# Editing a minibinder against ISCU

The target is the iron-sulfur cluster assembly enzyme ISCU.

Target sequence: MAALRVTGGRAAAALLRAGPMGLAGPTAGYHEKVVDHYENPRNVGSLDKSAKNVGTGLVGAPACGDVMKLQVEVDKNGKIIDARFKTFGCGSAIASSSLATEWIKGKTVDEALKIRNTDIAKELCLPPVKLHCSMLAEDAIKAALADYKLKQDPKKEEPEKKAAKA

Starting binder sequence: SPEEERERMELIKEMLRVMIPMIKIFIEMAERSEEDEDFRRGLLRLMRYLLRRVREMLRRLENGGEFDEREFERHRRIFRLLYRRFQ

Predicted complex (target, then binder):
Amino acid sequence: MAALRVTGGRAAAALLRAGPMGLAGPTAGYHEKVVDHYENPRNVGSLDKSAKNVGTGLVGAPACGDVMKLQVEVDKNGKIIDARFKTFGCGSAIASSSLATEWIKGKTVDEALKIRNTDIAKELCLPPVKLHCSMLAEDAIKAALADYKLKQDPKKEEPEKKAAKA
Amino acid sequence: SPEEERERMELIKEMLRVMIPMIKIFIEMAERSEEDEDFRRGLLRLMRYLLRRVREMLRRLENGGEFDEREFERHRRIFRLLYRRFQ
């Protein structure tokens, strides 16, 4: 279609050119741990969200360009035996979700809920402009564990609400 | 120079014009993908947001409005990530 003039070589090339500030690649300027998690992400993939023992968290802010899905598989003793993620976003977002899955494997649900964005940001040495990525990873953990807990409740009671029904 | 800035602004507008149909293609590809439903929903929300912002930026520039370079570069970065994913 004439209305779809997609192939202007100069504009297309300019759209796809790497960042403007002289950085060499997608990991330039990041701490070596971020580079490691970006190049060798741990626990990429998906779990069966319909399984009773799997919790799924989907978080992300469109304005920041991040989409993060984190899933946990919990055994009958309350231990996280598998954790998987899929993330669309910058290197910091990928590294934060990769680290988060690595840290929560082997922990109980209660232990995993204690992980804070500040712990993640400190481990990855995230610069101030990227701190939202560690917050997103904490939110993903909380969302996945909340989803898991909801599946375990036979009555699906509202959290912290009990006076009206007593 | 003034001439270089005018040429740069025309290139930026052309880049925005190219982005619009390509983002629509990415949306169609994501809608048909075998990707899991939750992750696909997140991607679609992002792509629809980006399309809205790119259209607004183009409209603003075509009407003689100011150019927000930081907003443009943020959205171009998101576009490049999408292009890499769907190529």

Every structure and every shift in binding described here comes from prediction, not measurement.

## Step 1: P21S+L82Y

Q: Is the P21S+L82Y variant predicted to bind more tightly than its parent, the best design so far (here, the starting binder)?

A: No, far less tightly. Binder P21, in helix 1, has no steady target contact, while L82, in helix 3, rests against target F88. The variant cannot be placed reliably, so the cause is uncertain: tyrosine may crowd F88, or replacing proline may reshape helix 1. The parent stays.

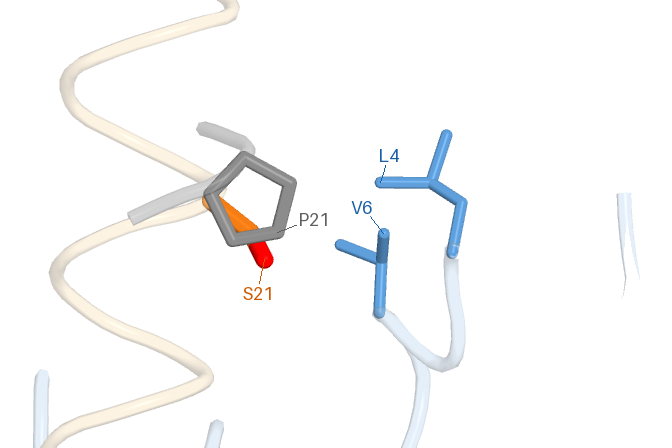
P21S overlaid on the parent's pose, with the old side chain gray, the new one orange, and target L4 and V6 blue. Only one of the repeated predictions is pictured each time, with dashes for its possible hydrogen bonds; some don't hold up in repeat predictions, and the text doesn't count them.

## Step 2: A30L+R77E

Q: Gain, loss or no change from A30L+R77E?

A: A predicted gain, and this variant becomes the parent. Binder position 30, in helix 1, has no steady target contact before or after. In helix 3, R77 has none either, while E77 grazes target G19. So faint a contact hardly explains the gain, and neither edit can be credited alone.

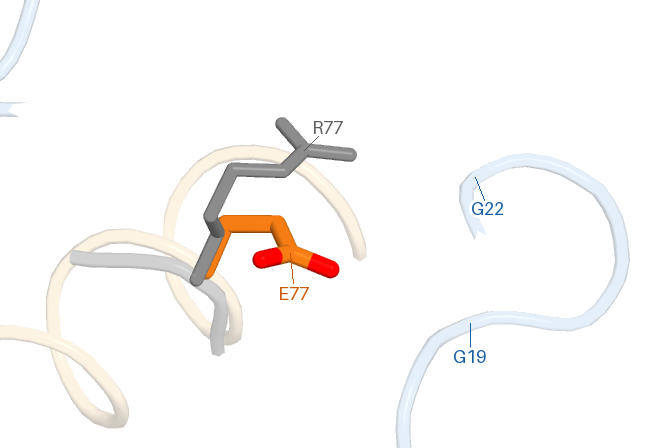
R77E with target G19 and G22.

## Step 3: I78D+L82E

Q: How does I78D+L82E change binding?

A: It severely erodes predicted binding, so the parent stays. In helix 3, binder I78 lies against target G65, and L82 against target F88. With acids at both positions, no dependable binding arrangement emerges. Burying charges where nonpolar side chains sat is probably too costly.

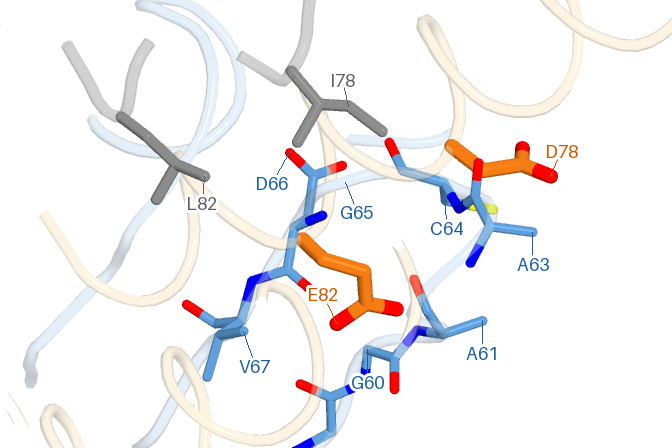
I78D+L82E overlaid on the parent's pose, with target residues including G65, D66 and V67.

## Step 4: E77S+I78A

Q: How does E77S+I78A look for binding?

A: Poor; modelled binding deteriorates sharply, and both edits are dropped. Binder S77 loses the light touch on target G19. Binder A78 gives up isoleucine's contact with target G65 and only brushes F88. The shorter side chains may leave helix 3 poorly seated, though their effects cannot be separated.

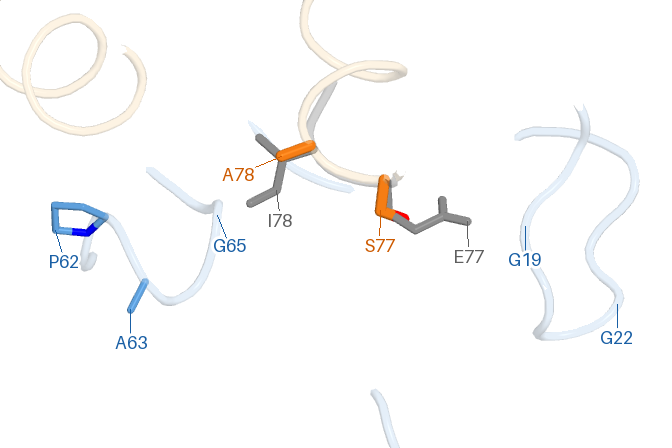
E77S+I78A with target G19, G22, P62, A63 and G65.

## Step 5: E34D

Q: How would binding shift if the binder took on E34D?

A: It would probably not shift, by this prediction. Binder position 34 sits in a loop, where neither acid keeps contact with the target. Shortening the side chain while preserving its charge seems to matter little, and the parent keeps E34.

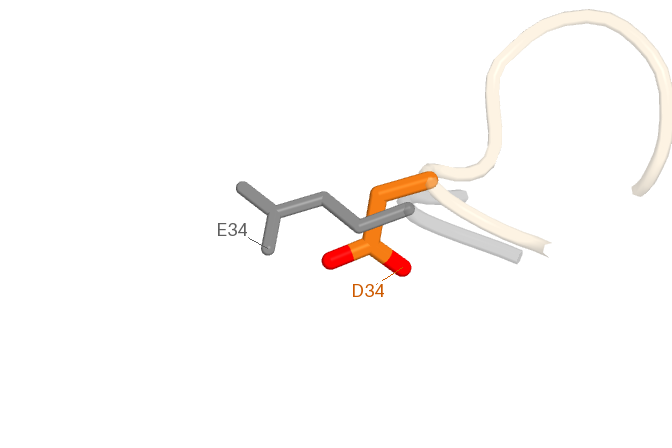
E34D, with no target residue near enough to draw.

## Step 6: D38L+F39K

Q: Would D38L+F39K disrupt binding?

A: Yes, predicted binding is badly disrupted, and the parent stays. In helix 2, binder D38 forms a salt bridge with target K49, while F39 nestles against the target's strand residues V67, K86, T87 and F88. The variant has no trustworthy placement. Likely reasons are that leucine cannot pair with a charge and that lysine brings positive charge beside target K86 in place of a well-packed ring.

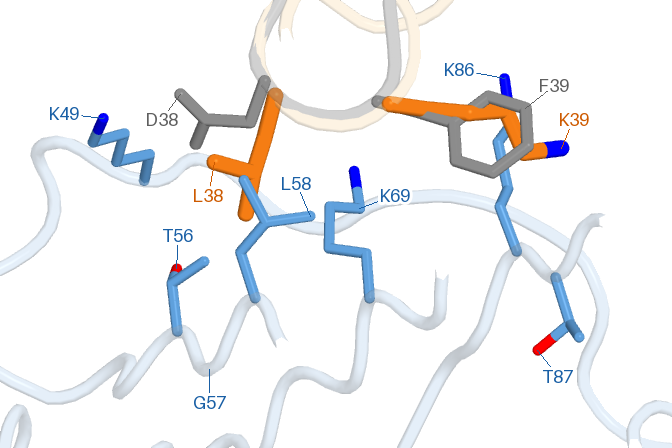
D38L+F39K overlaid on the parent's pose, with target residues including K49, K69, K86 and T87.

## Step 7: L43F+L46F

Q: Is the L43F+L46F variant expected to bind more tightly than the parent?

A: No, much less tightly, and it is set aside. Both binder leucines, in helix 2, meet target F88, and L46 also meets P62, G65 and V67. How the variant would sit is unresolved. Phenylalanine is still hydrophobic, so its size or shape is the likely problem.

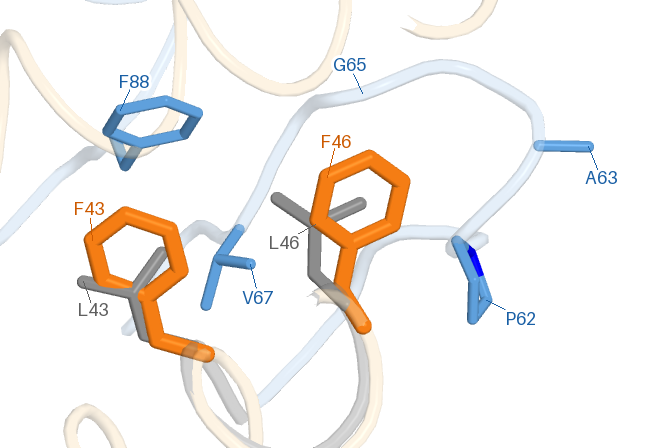
L43F+L46F overlaid on the parent's pose, with target P62, A63, G65, V67 and F88.

## Step 8: F26L+F79I

Q: Gain, loss or no change from F26L+F79I?

A: A computed loss, so the parent stays. Binder position 26, in helix 1, makes no lasting target contact either way. In helix 3, F79 leans on target L15, but I79 does not. Binder R80, L81 and Y83 also lose packing against target R17, G89 and L16, respectively, although binder D36 gains a salt bridge to target K86. The F79 ring may help seat helix 3, but F26L could also affect the fold.

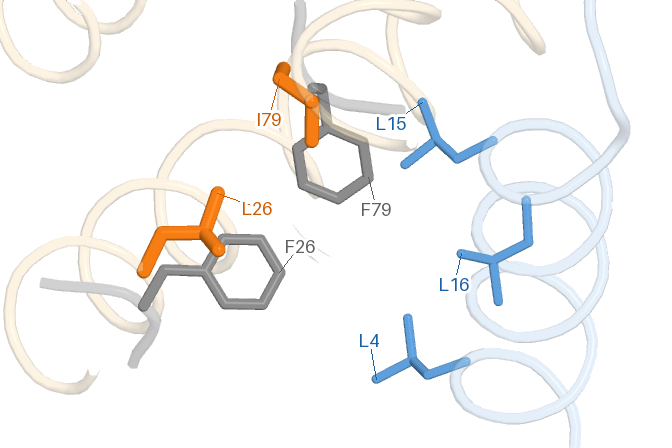
F26L+F79I with target L4, L15 and L16.

## Step 9: L46Y+R85L

Q: Briefly, what does L46Y+R85L do to binding?

A: It greatly erodes predicted binding and is not kept. Binder L46 fits among target P62, G65, V67 and F88, and binder R85, in helix 3, also lies against F88. The variant's contacts cannot be assigned with confidence. Together with step 7, this suggests that position 46 lacks room for a ring, though both steps include another edit.

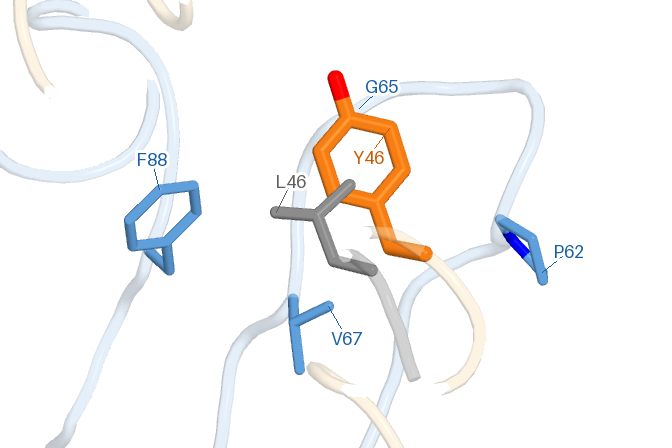
L46Y with target P62, G65, V67 and F88.

## Step 10: E14D+R40K

Q: How does E14D+R40K look for binding?

A: Unremarkable, with modelled binding about unchanged. In helix 1, binder E14 rests on target A11, which the shorter D14 scarcely reaches. Binder position 40, in helix 2, holds no steady contact with either side chain. Both charges are preserved, and the diminished contact appears minor. The parent stays.

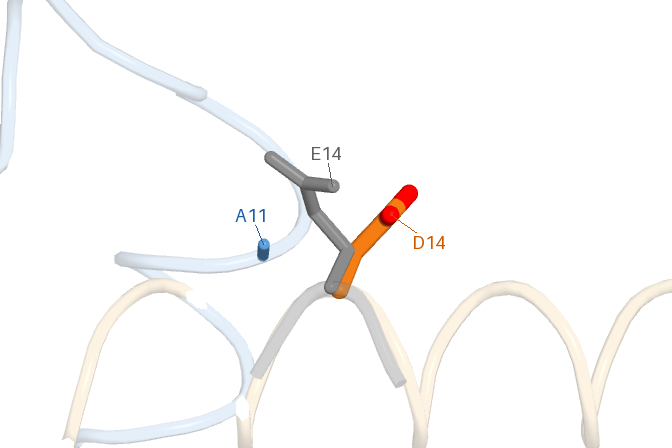
E14D with target A11.

## Step 11: R76H+L82M

Q: How would binding shift with R76H+L82M?

A: It is predicted to weaken, so neither edit is kept. Binder R76, in helix 3, hydrogen-bonds to the backbone of target A14, L15 and R17; histidine keeps only the bond and packing with L15. Binder M82 still meets target F88, but binder R85 no longer does. Binder R80 also loses its bond to target L16 and its packing on R17. Histidine's shorter reach is a plausible cause, though methionine may contribute.

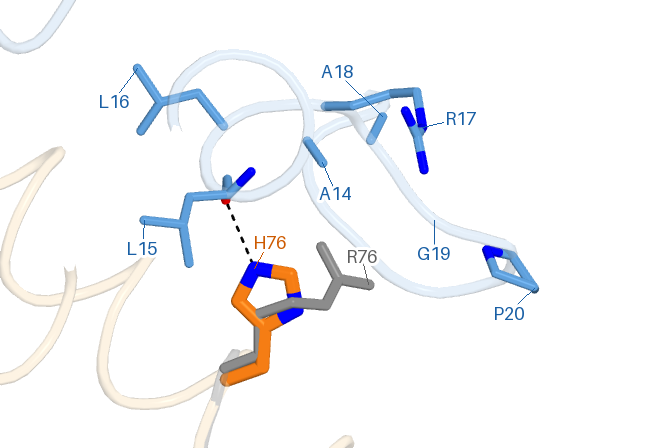
R76H with target A14 through P20.

## Step 12: Y49F+R76Q

Q: Would Y49F+R76Q disrupt binding?

A: Yes, computed binding suffers, and the parent stays. Binder F49, in helix 2, preserves tyrosine's contacts with target P62 and A63. Binder Q76 bonds to the backbone of target A14 and L15 but misses R17, and binder R80 again loses its bond to target L16. A new salt bridge from binder E77 to target K130 and contact between binder R84 and target P26 do not compensate. As in step 11, arginine seems valuable at 76, though that edit is not isolated.

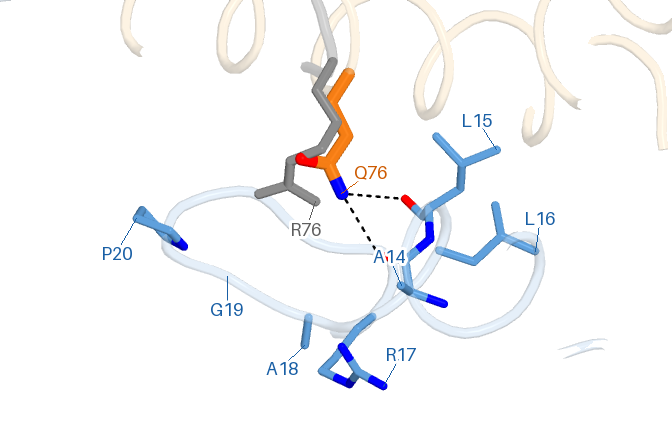
R76Q with target A14 through P20.

## Step 13: G42A

Q: Is the G42A variant predicted to bind more tightly than the parent?

A: Yes, more tightly, and it becomes the parent. Binder G42, in helix 2, only skims target L58 and V67, whereas alanine sits against both. Its methyl group probably fills a small hydrophobic gap and may also steady the helix. Nearby, binder D36 and D38 gain salt bridges to target K86 and K69, respectively, while losing packing against K69 and K49. Binder R41 also no longer lies close to the like-charged target K49.

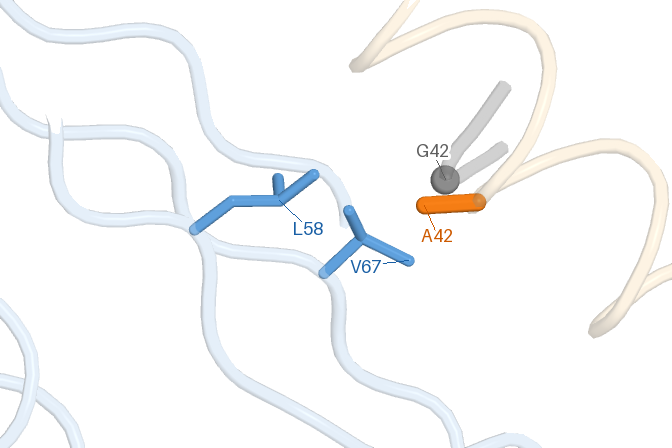
G42A with target L58 and V67.

## Step 14: H75Y+L81R

Q: Gain, loss or no change from H75Y+L81R?

A: Essentially no predicted change, so the parent stays. In helix 3, binder position 75 has no steady target contact either way. Binder R81 keeps leucine's contacts with target F88, G89 and C90, adding a hydrogen bond to the G65 backbone and a salt bridge to D66. Repulsion from nearby target K130 and the cost of stripping water from arginine may cancel these additions.

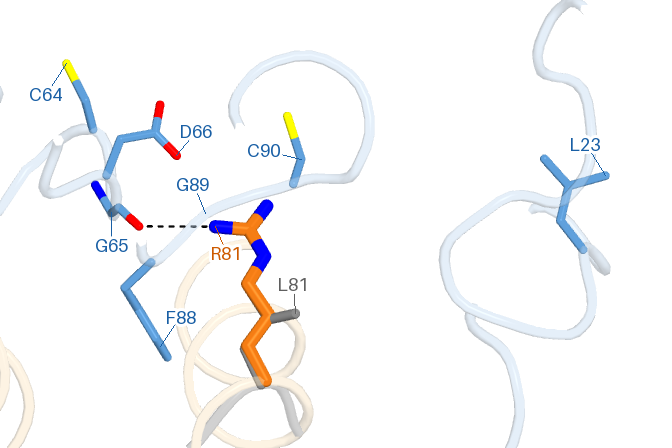
L81R with target residues including G65, D66, F88, G89 and C90.

## Step 15: Y83M

Q: In short, how does Y83M change binding?

A: It leaves predicted binding about as is. Binder Y83, in helix 3, touches target L16; methionine does too and also reaches target L4. Either side chain seems to supply enough nonpolar surface, and the parent keeps Y83.

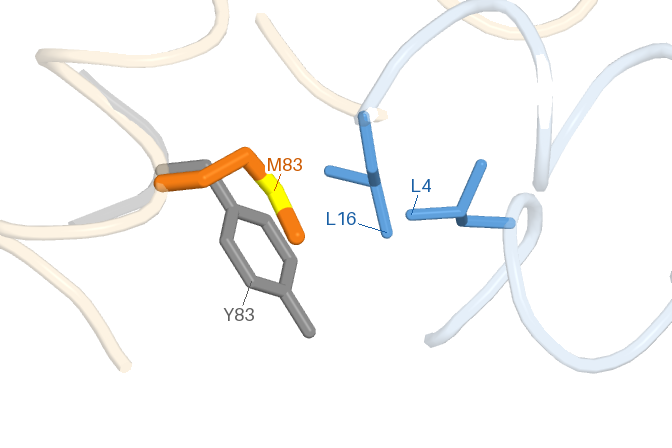
Y83M with target L4 and L16.

## The design with A30L+G42A+R77E

The best design overall carries A30L+G42A+R77E. It is predicted to bind far better than the starting binder, with a confidently modelled interface.

Final sequence: SPEEERERMELIKEMLRVMIPMIKIFIEMLERSEEDEDFRRALLRLMRYLLRRVREMLRRLENGGEFDEREFERHREIFRLLYRRFQ

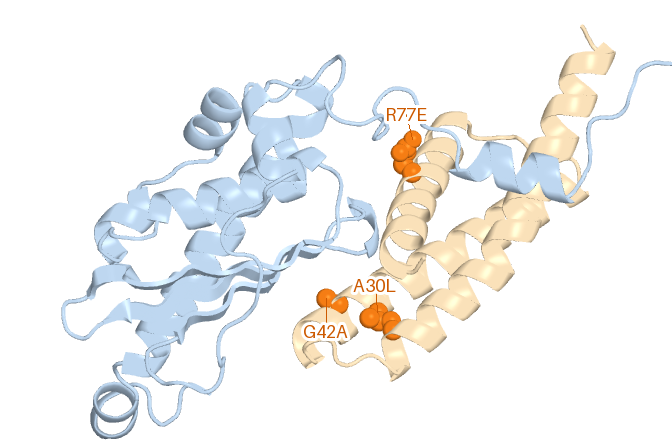
The whole final complex, with the target pale blue, the binder pale orange and side chains that differ from the start as orange spheres.

## What ISCU wants from a binder

The predictions favor a closely fitted hydrophobic face over target L58, P62, G65, V67 and F88. The binder supplies a ring at F39, a methyl group at A42, and aliphatic side chains at L43, L46, I78 and L82. Alanine at 42 is the only improvement isolated by a single edit; L30 and E77 are favored as a pair, with E77 bonding to the backbone of target G19 in the final model. Alongside this face, the binder's acidic E35, D36 and D38 complement the target's K49, K69 and K86 cluster.

Around target A11 through R17, the models place binder L11, M15, V18 and M19 in nonpolar contact, and favor a ring at F79 and long hydrogen-bond donors at R76 and R80. Binder positions 14, 34, 40, 75, 81 and 83 tolerate the replacements tried.

Judging from paired edits, the predictions argue against charges at binder positions 39, 78 and 82, rings at 43, 46 and 82, and smaller side chains at 76, 78 and 79.